User: What surface does this minibinder cover on its target, a glyoxalase/fosfomycin resistance/dioxygenase domain-containing protein?

Target: MTTRLIPYIQFAGAAREAVTFYQEVFGGELTISTFGDFGMPGADPSHVMHSELKADGFDLMGADGLEPDQVVGETRISAAFMSDEVERVLGWFARLSDGGTVRQPLEKQVWGDMYGEVTDRFGVRWMFNVALPGDDAPLA

Starting binder: SMARAEFRREGGKRIITIKFKESVTQEDIKAMYEGMKNAFRKWFGDTDLLVVRHDPENREIIIEVDDSLKENTRLSFMLRNILFYLMQ

Backbone model:
Amino acid sequence: MTTRLIPYIQFAGAAREAVTFYQEVFGGELTISTFGDFGMPGADPSHVMHSELKADGFDLMGADGLEPDQVVGETRISAAFMSDEVERVLGWFARLSDGGTVRQPLEKQVWGDMYGEVTDRFGVRWMFNVALPGDDAPLA
Amino acid sequence: SMARAEFRREGGKRIITIKFKESVTQEDIKAMYEGMKNAFRKWFGDTDLLVVRHDPENREIIIEVDDSLKENTRLSFMLRNILFYLMQ
Repeated sequence: MTTRLIPYIQFAGAAREAVTFYQEVFGGELTISTFGDFGMPGADPSHVMHSELKADGFDLMGADGLEPDQVVGETRISAAFMSDEVERVLGWFARLSDGGTVRQPLEKQVWGDMYGEVTDRFGVRWMFNVALPGDDAPLA
Repeated sequence: SMARAEFRREGGKRIITIKFKESVTQEDIKAMYEGMKNAFRKWFGDTDLLVVRHDPENREIIIEVDDSLKENTRLSFMLRNILFYLMQ
């Protein structure tokens, strides 16, 4: 009935660790099935065949569908959050930054919102634009 | 490649038949059947709208999806991942 866009993130063995981390950051219901859960012969039984995180307002999916030599590619896509929940986003940004690379610190910008960019330790790129309440005094 | 798959519609259902090659043991087919049953129960609960059957004599696992099962990206991506692995 409806069209939805859901990020599907591929890994080469790190999927469980990554989606568990995203559950810790964003909250929500995480469901995982491994190749071992399906009895798949020949596969690494610990590798994730499919997973889903159902968070508040968005879903993420992930699996170990890559070979190790496919992981090093650079992506042109960032996941972008638009929010007015300042404290929540500050917490998300801090957690995603742990072990990652902050490309733009999450700070108030000339257009009045807070904006930041981070690549997390699994190589996933995140952007945040946070609307602020009212017209606060500029930072000194 | 461990298997091939065929699709058909019959009586308001989508039917996916996975036929395993002789190189796949009956023990492995049975384990995959049990694994699919357990995983589908975990993701979808007990329901008559999604049924997994095992036909050992024909070396088949049959997945029947009722058309009234709400469209669910979970099932579509799980089936894709299962079939992709088996049919490589």

Advisor: Two binder helices lie across the target's strands around Tyr8, Thr31 and His50, the helix carrying Phe38, and the loop containing Met40 and Pro41. All structures and binding outcomes here are computed, not measured.

User: What does K37R do in the binder's first helix?

Advisor: Predicted affinity is essentially unchanged. Neither lysine nor arginine keeps a steady contact with the target, and the starting sequence remains the working design.

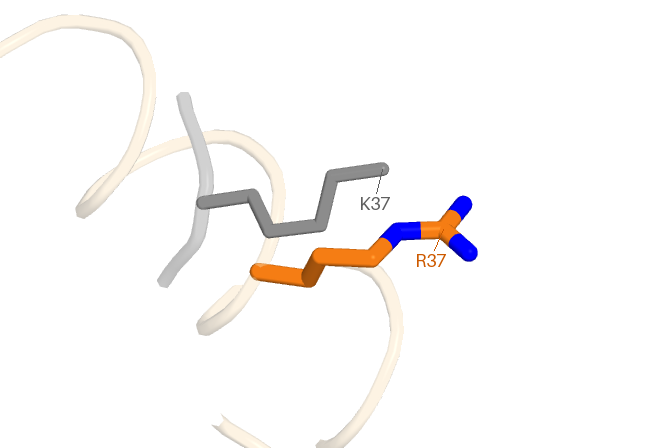
K37R, with the old side chain gray and the new orange; target residues, otherwise blue, are too distant to appear. In every panel, a dashed line is a polar contact in that particular model; the text counts only contacts that most of the models share.

User: And W43R, further along that helix?

Advisor: This candidate comes out behind in the prediction. Tryptophan rests against target Thr31, whereas arginine hydrogen-bonds to the target's Ser33 and Ile32 backbone. Those bonds apparently do not make up for the ring.

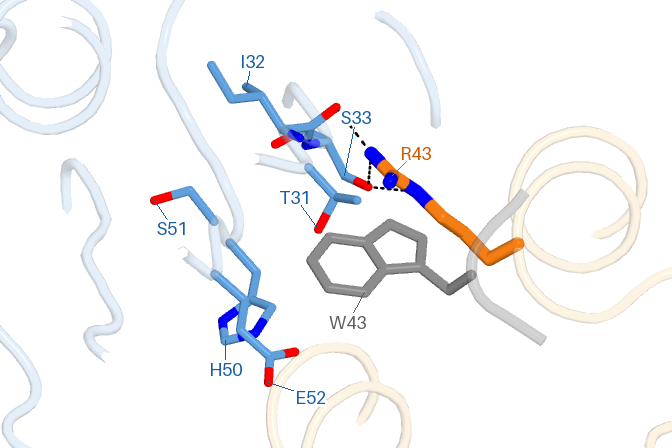
W43R beside target Thr31, Ile32 and Ser33.

User: What about D28N, earlier in the helix?

Advisor: The predicted effect is neutral, so Asp28 stays. The two similarly shaped side chains both lie against target Pro41, which suggests the negative charge is dispensable.

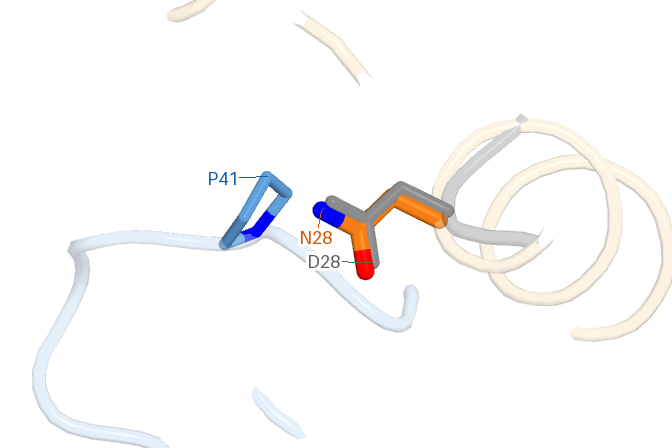
D28N next to target Pro41.

User: How does M36W fare, midway along the helix?

Advisor: The modelled interaction gets stronger. Methionine touches target Phe38; tryptophan keeps that contact, reaches target Met40 and hydrogen-bonds to the Phe38 backbone. A broad ring with an NH donor plausibly suits this nonpolar patch. Although binder Glu71 and Phe77 lose their respective contacts with target Met1 and His50, this becomes the working design.

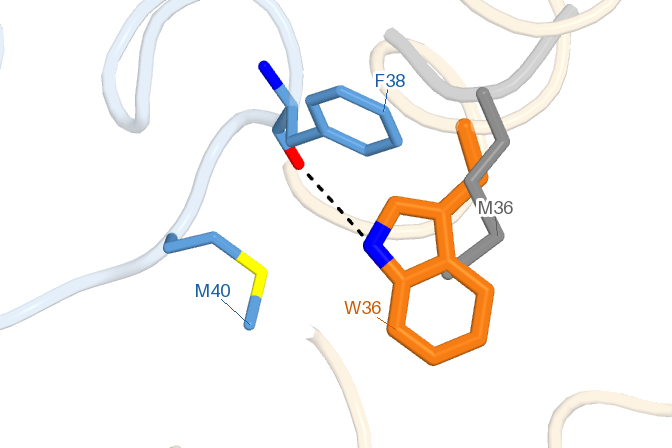
M36W with target Phe38 and Met40.

User: What happens with D28R on that background?

Advisor: Predicted affinity decreases sharply. Arginine lies against target Pro41 as aspartate does, and binder Phe40 even gains contact with target Phe38. The contacts leave the loss unexplained, though length or positive charge could matter.

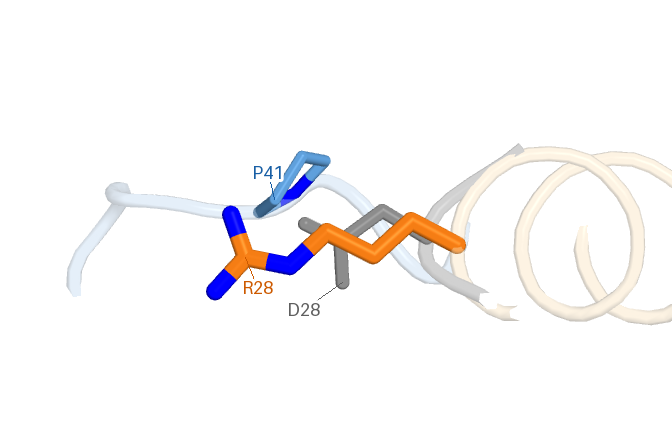
D28R beside target Pro41.

User: And W43N?

Advisor: It comes out about level in the prediction and is not kept. In the working design, Trp43 touches target Thr31, Ile32, His50, Ser51 and Glu52 and hydrogen-bonds to Ser33. Asparagine only grazes Thr31 and Ser33, and binder Lys42 loses its bond to the Ile32 backbone. New packing by binder Phe40, Arg74 and Phe77 may compensate.

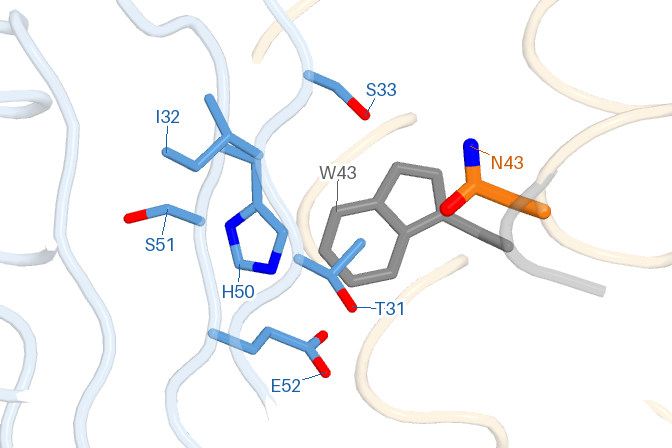
W43N facing target Thr31 to Ser33 and His50 to Glu52.

User: How does D28T compare?

Advisor: The predicted effect is negative. Contact with target Pro41 persists, and binder Met32 and Phe40 add packing, so no lost contact accounts for it. Threonine's branching next to the backbone may sit poorly at this point in the helix.

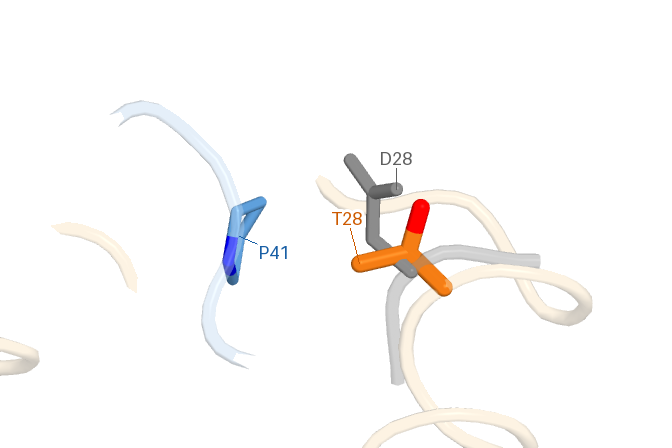
D28T alongside target Pro41.

User: What does A39L do, a turn beyond binder Trp36?

Advisor: The candidate is far inferior by the score. Alanine touches only target Phe38, while leucine also reaches Ser33 and Asp37. However, binder Lys42 loses its bond to target Ile32, and binder Trp43 leaves target Ile32 and His50. Leucine's bulk may disturb its neighbours' fit.

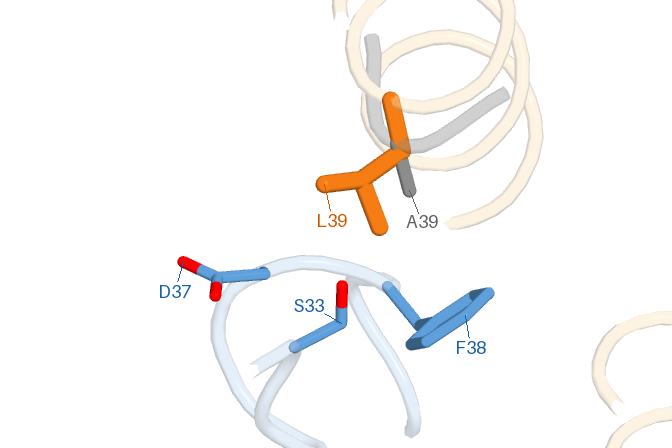
A39L among target Ser33, Asp37 and Phe38.

User: What about R74F, in the second helix?

Advisor: The modelled interaction gets weaker. Arginine forms a salt bridge with target Glu52, though it sits near the positive Lys54. Phenylalanine lies against target Glu52 and Met61 but offers no polar partner, a likely drawback on this charged surface.

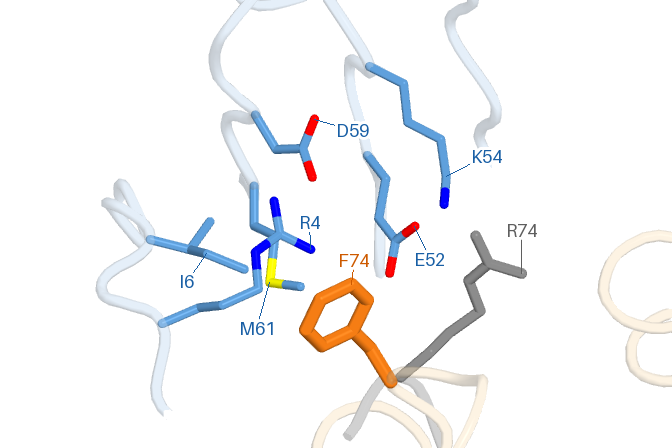
R74F near target Glu52, Lys54 and Met61.

User: And the mutation W43Y?

Advisor: Predicted affinity decreases. Tyrosine touches target Ser33 and hydrogen-bonds to the Ile32 backbone, while binder Lys42 loses its bond there. Tryptophan's reach to target His50 through Glu52 disappears too, but asparagine gives that up without a penalty, so it cannot be the whole explanation.

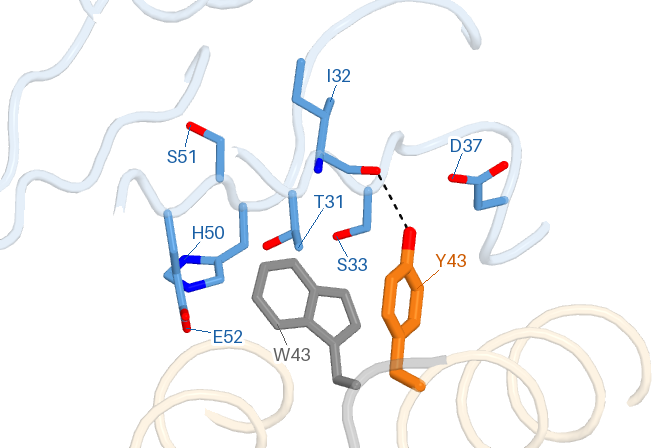
W43Y with target Ile32, Ser33 and His50 to Glu52.

User: How does N81S fare in the second helix?

Advisor: It comes out far behind in the prediction. Asparagine hydrogen-bonds to target Tyr8 and the Met49 backbone; the shorter serine keeps the Met49 contacts but misses Tyr8. Binder Lys42 and Trp43 also lose contacts, so the Tyr8 bond alone cannot be blamed.

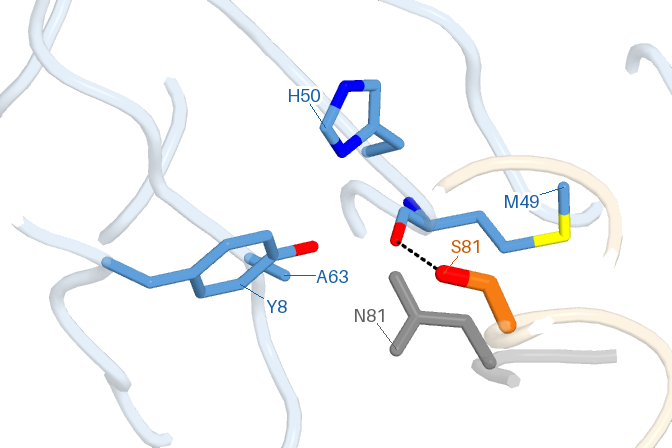
N81S beside target Tyr8 and Met49.

User: What does A39V give?

Advisor: The predicted effect is positive. Like leucine, valine extends alanine's contact with target Phe38 to Ser33 and Asp37, but binder Lys42 and Trp43 keep their interactions. It seems to fill the space without crowding. The working design now carries M36W+A39V.

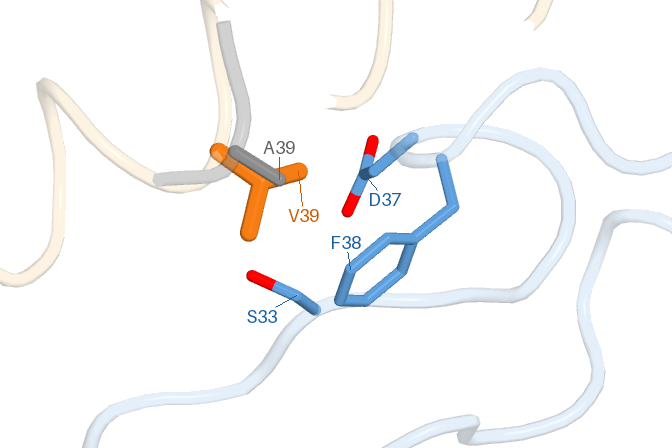
A39V with target Ser33, Asp37 and Phe38.

User: What if W36M restores the methionine?

Advisor: That candidate is inferior by the score. Methionine still touches target Phe38 but loses the backbone bond and the contact with target Met40, and binder Trp43 loses its bond to target Ser33. Binder Ile82 picks up Met40, apparently without making up the difference. Trp36 stays.

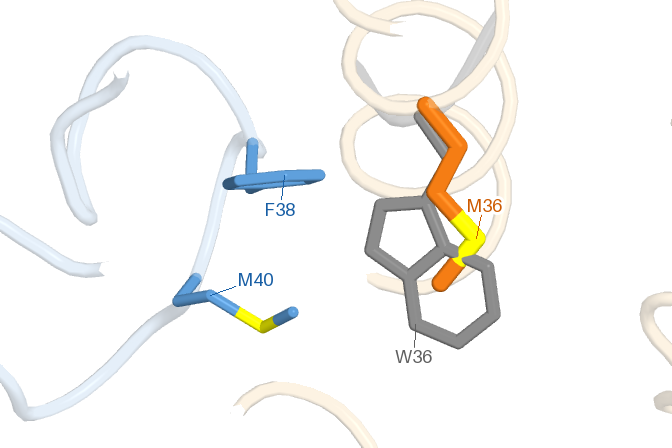
W36M next to target Phe38 and Met40.

User: And V39H?

Advisor: The modelled interaction gets much weaker. Histidine retains valine's partners and adds a hydrogen bond to target Ser33. Meanwhile binder Trp43 loses its own Ser33 bond and its contact with target His50, and binder Lys42 lets go of target Ile32. As with leucine, a larger side chain appears to unsettle its neighbours.

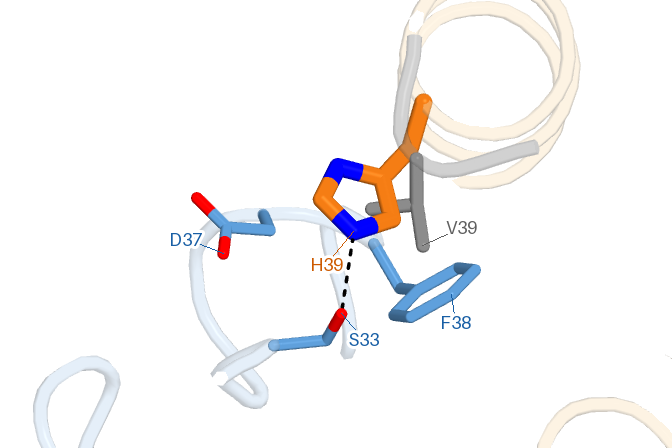
V39H among target Ser33, Asp37 and Phe38.

User: What does N81S do with Val39 in the binder?

Advisor: Predicted affinity hardly moves, and Asn81 stays. Serine now loses the hydrogen bonds to both target Tyr8 and Met49, merely resting against the latter. This time binder Lys42 and Trp43 hold their contacts, so Val39 may make the interface more tolerant.

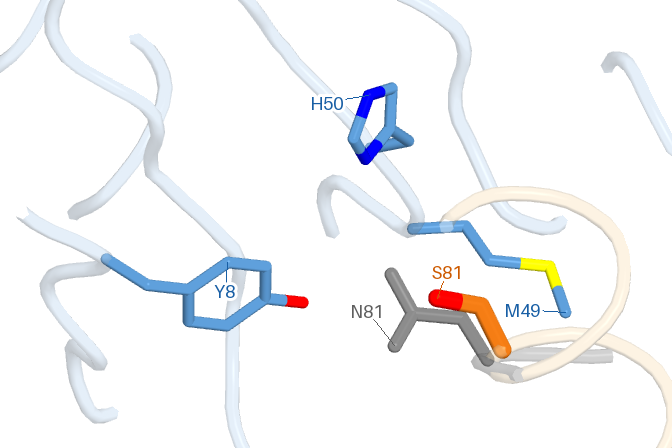
N81S near target Tyr8, Met49 and His50.

User: What about F7L, in the binder's first strand?

Advisor: The score is about the same, and the mutation is not carried forward. Neither side chain makes lasting contact with the target.

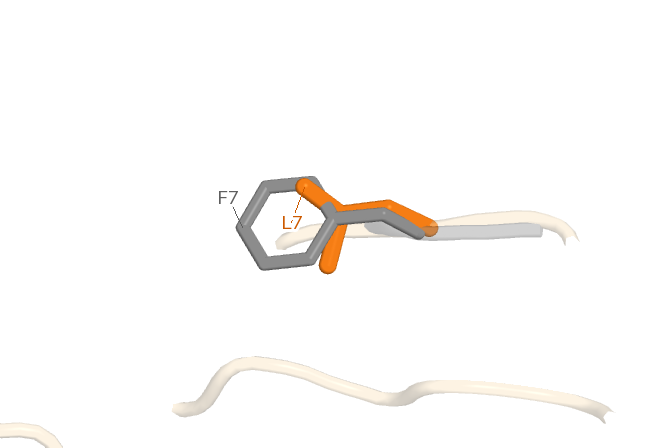
F7L, with no target residue near enough to draw.

User: And N81Q?

Advisor: The modelled interaction holds steady, leaving the working design unchanged. Glutamine's longer amide reproduces asparagine's bonds to target Tyr8 and the Met49 backbone, along with the packing against Met49.

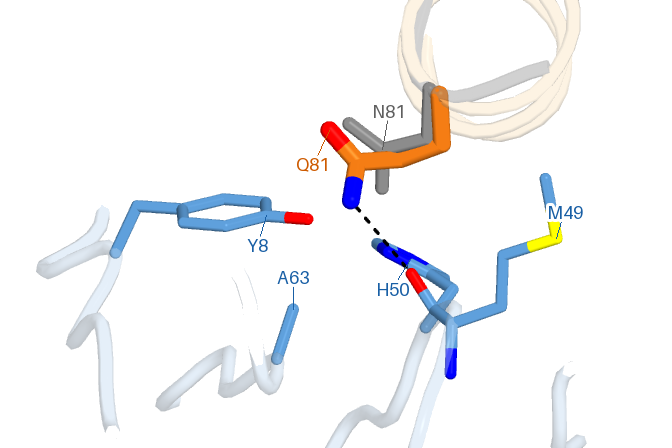
N81Q beside target Tyr8 and Met49.

User: How does R74D fare?

Advisor: Predicted affinity increases. Aspartate gives up the salt bridge and puts a like charge near target Glu52, but it touches and hydrogen-bonds to target His50 and removes the positive charge near target Lys54. Binder Glu71 and Thr73 also gain packing against target Met1 and Ile6, respectively. These gains seem to outweigh the cost, and Asp74 joins the working design.

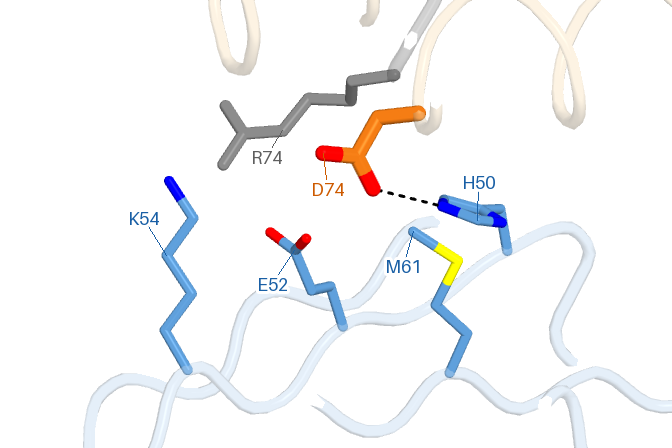
R74D among target His50, Glu52, Lys54 and Met61.

User: What happens with D74H?

Advisor: It roughly ties in the prediction, so Asp74 stays. Histidine keeps a hydrogen bond to target His50 and replaces the repulsion from Glu52 with a bond and packing. Elsewhere, binder Phe77 gains a contact while Trp43 and Thr73 lose some packing. The shared His50 bond may matter more than charge.

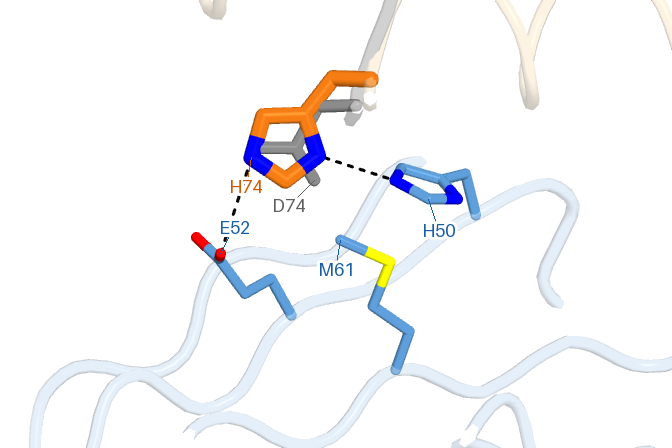
D74H with target His50, Glu52 and Met61.

User: Which design is best overall?

Advisor: M36W+A39V+R74D is far superior to the start by the score, and its interface is predicted with confidence.

Final binder: SMARAEFRREGGKRIITIKFKESVTQEDIKAMYEGWKNVFRKWFGDTDLLVVRHDPENREIIIEVDDSLKENTDLSFMLRNILFYLMQ

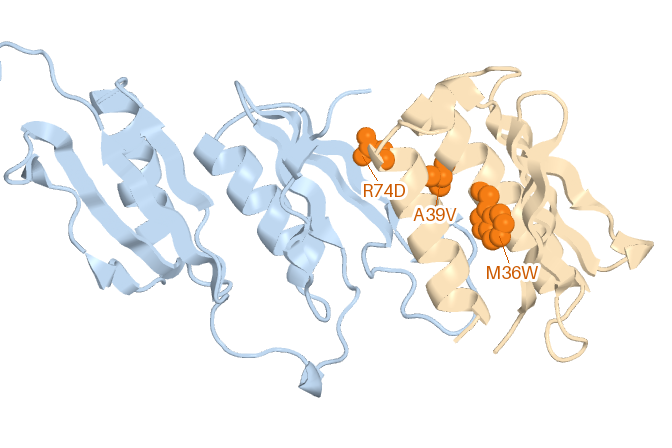
The whole complex, with the target pale blue, the binder pale orange and the side chains of M36W+A39V+R74D as orange spheres.

User: What does this target want from a binder?

Advisor: The predictions favor nonpolar cover over target Phe38, Met40 and Pro41. Binder position 36 prefers tryptophan to methionine, and position 39 prefers compact valine, with leucine and histidine to be avoided. Binder Met32, Met78, Ile82, Tyr85 and Leu86 complete that cover in the model, and Phe77 rests on target Tyr8 and Met61, though no mutation tests them.

At binder position 74, the predictions favor aspartate or histidine, both bonding to target His50, over arginine or phenylalanine. Position 28 suits aspartate or asparagine, but not threonine and especially not arginine. Position 43 accepts tryptophan or asparagine and does worse with arginine or tyrosine. At position 81, an amide bridging target Tyr8 and Met49 is the safer predicted choice, since serine is tolerated with binder Val39 but very costly with Ala39.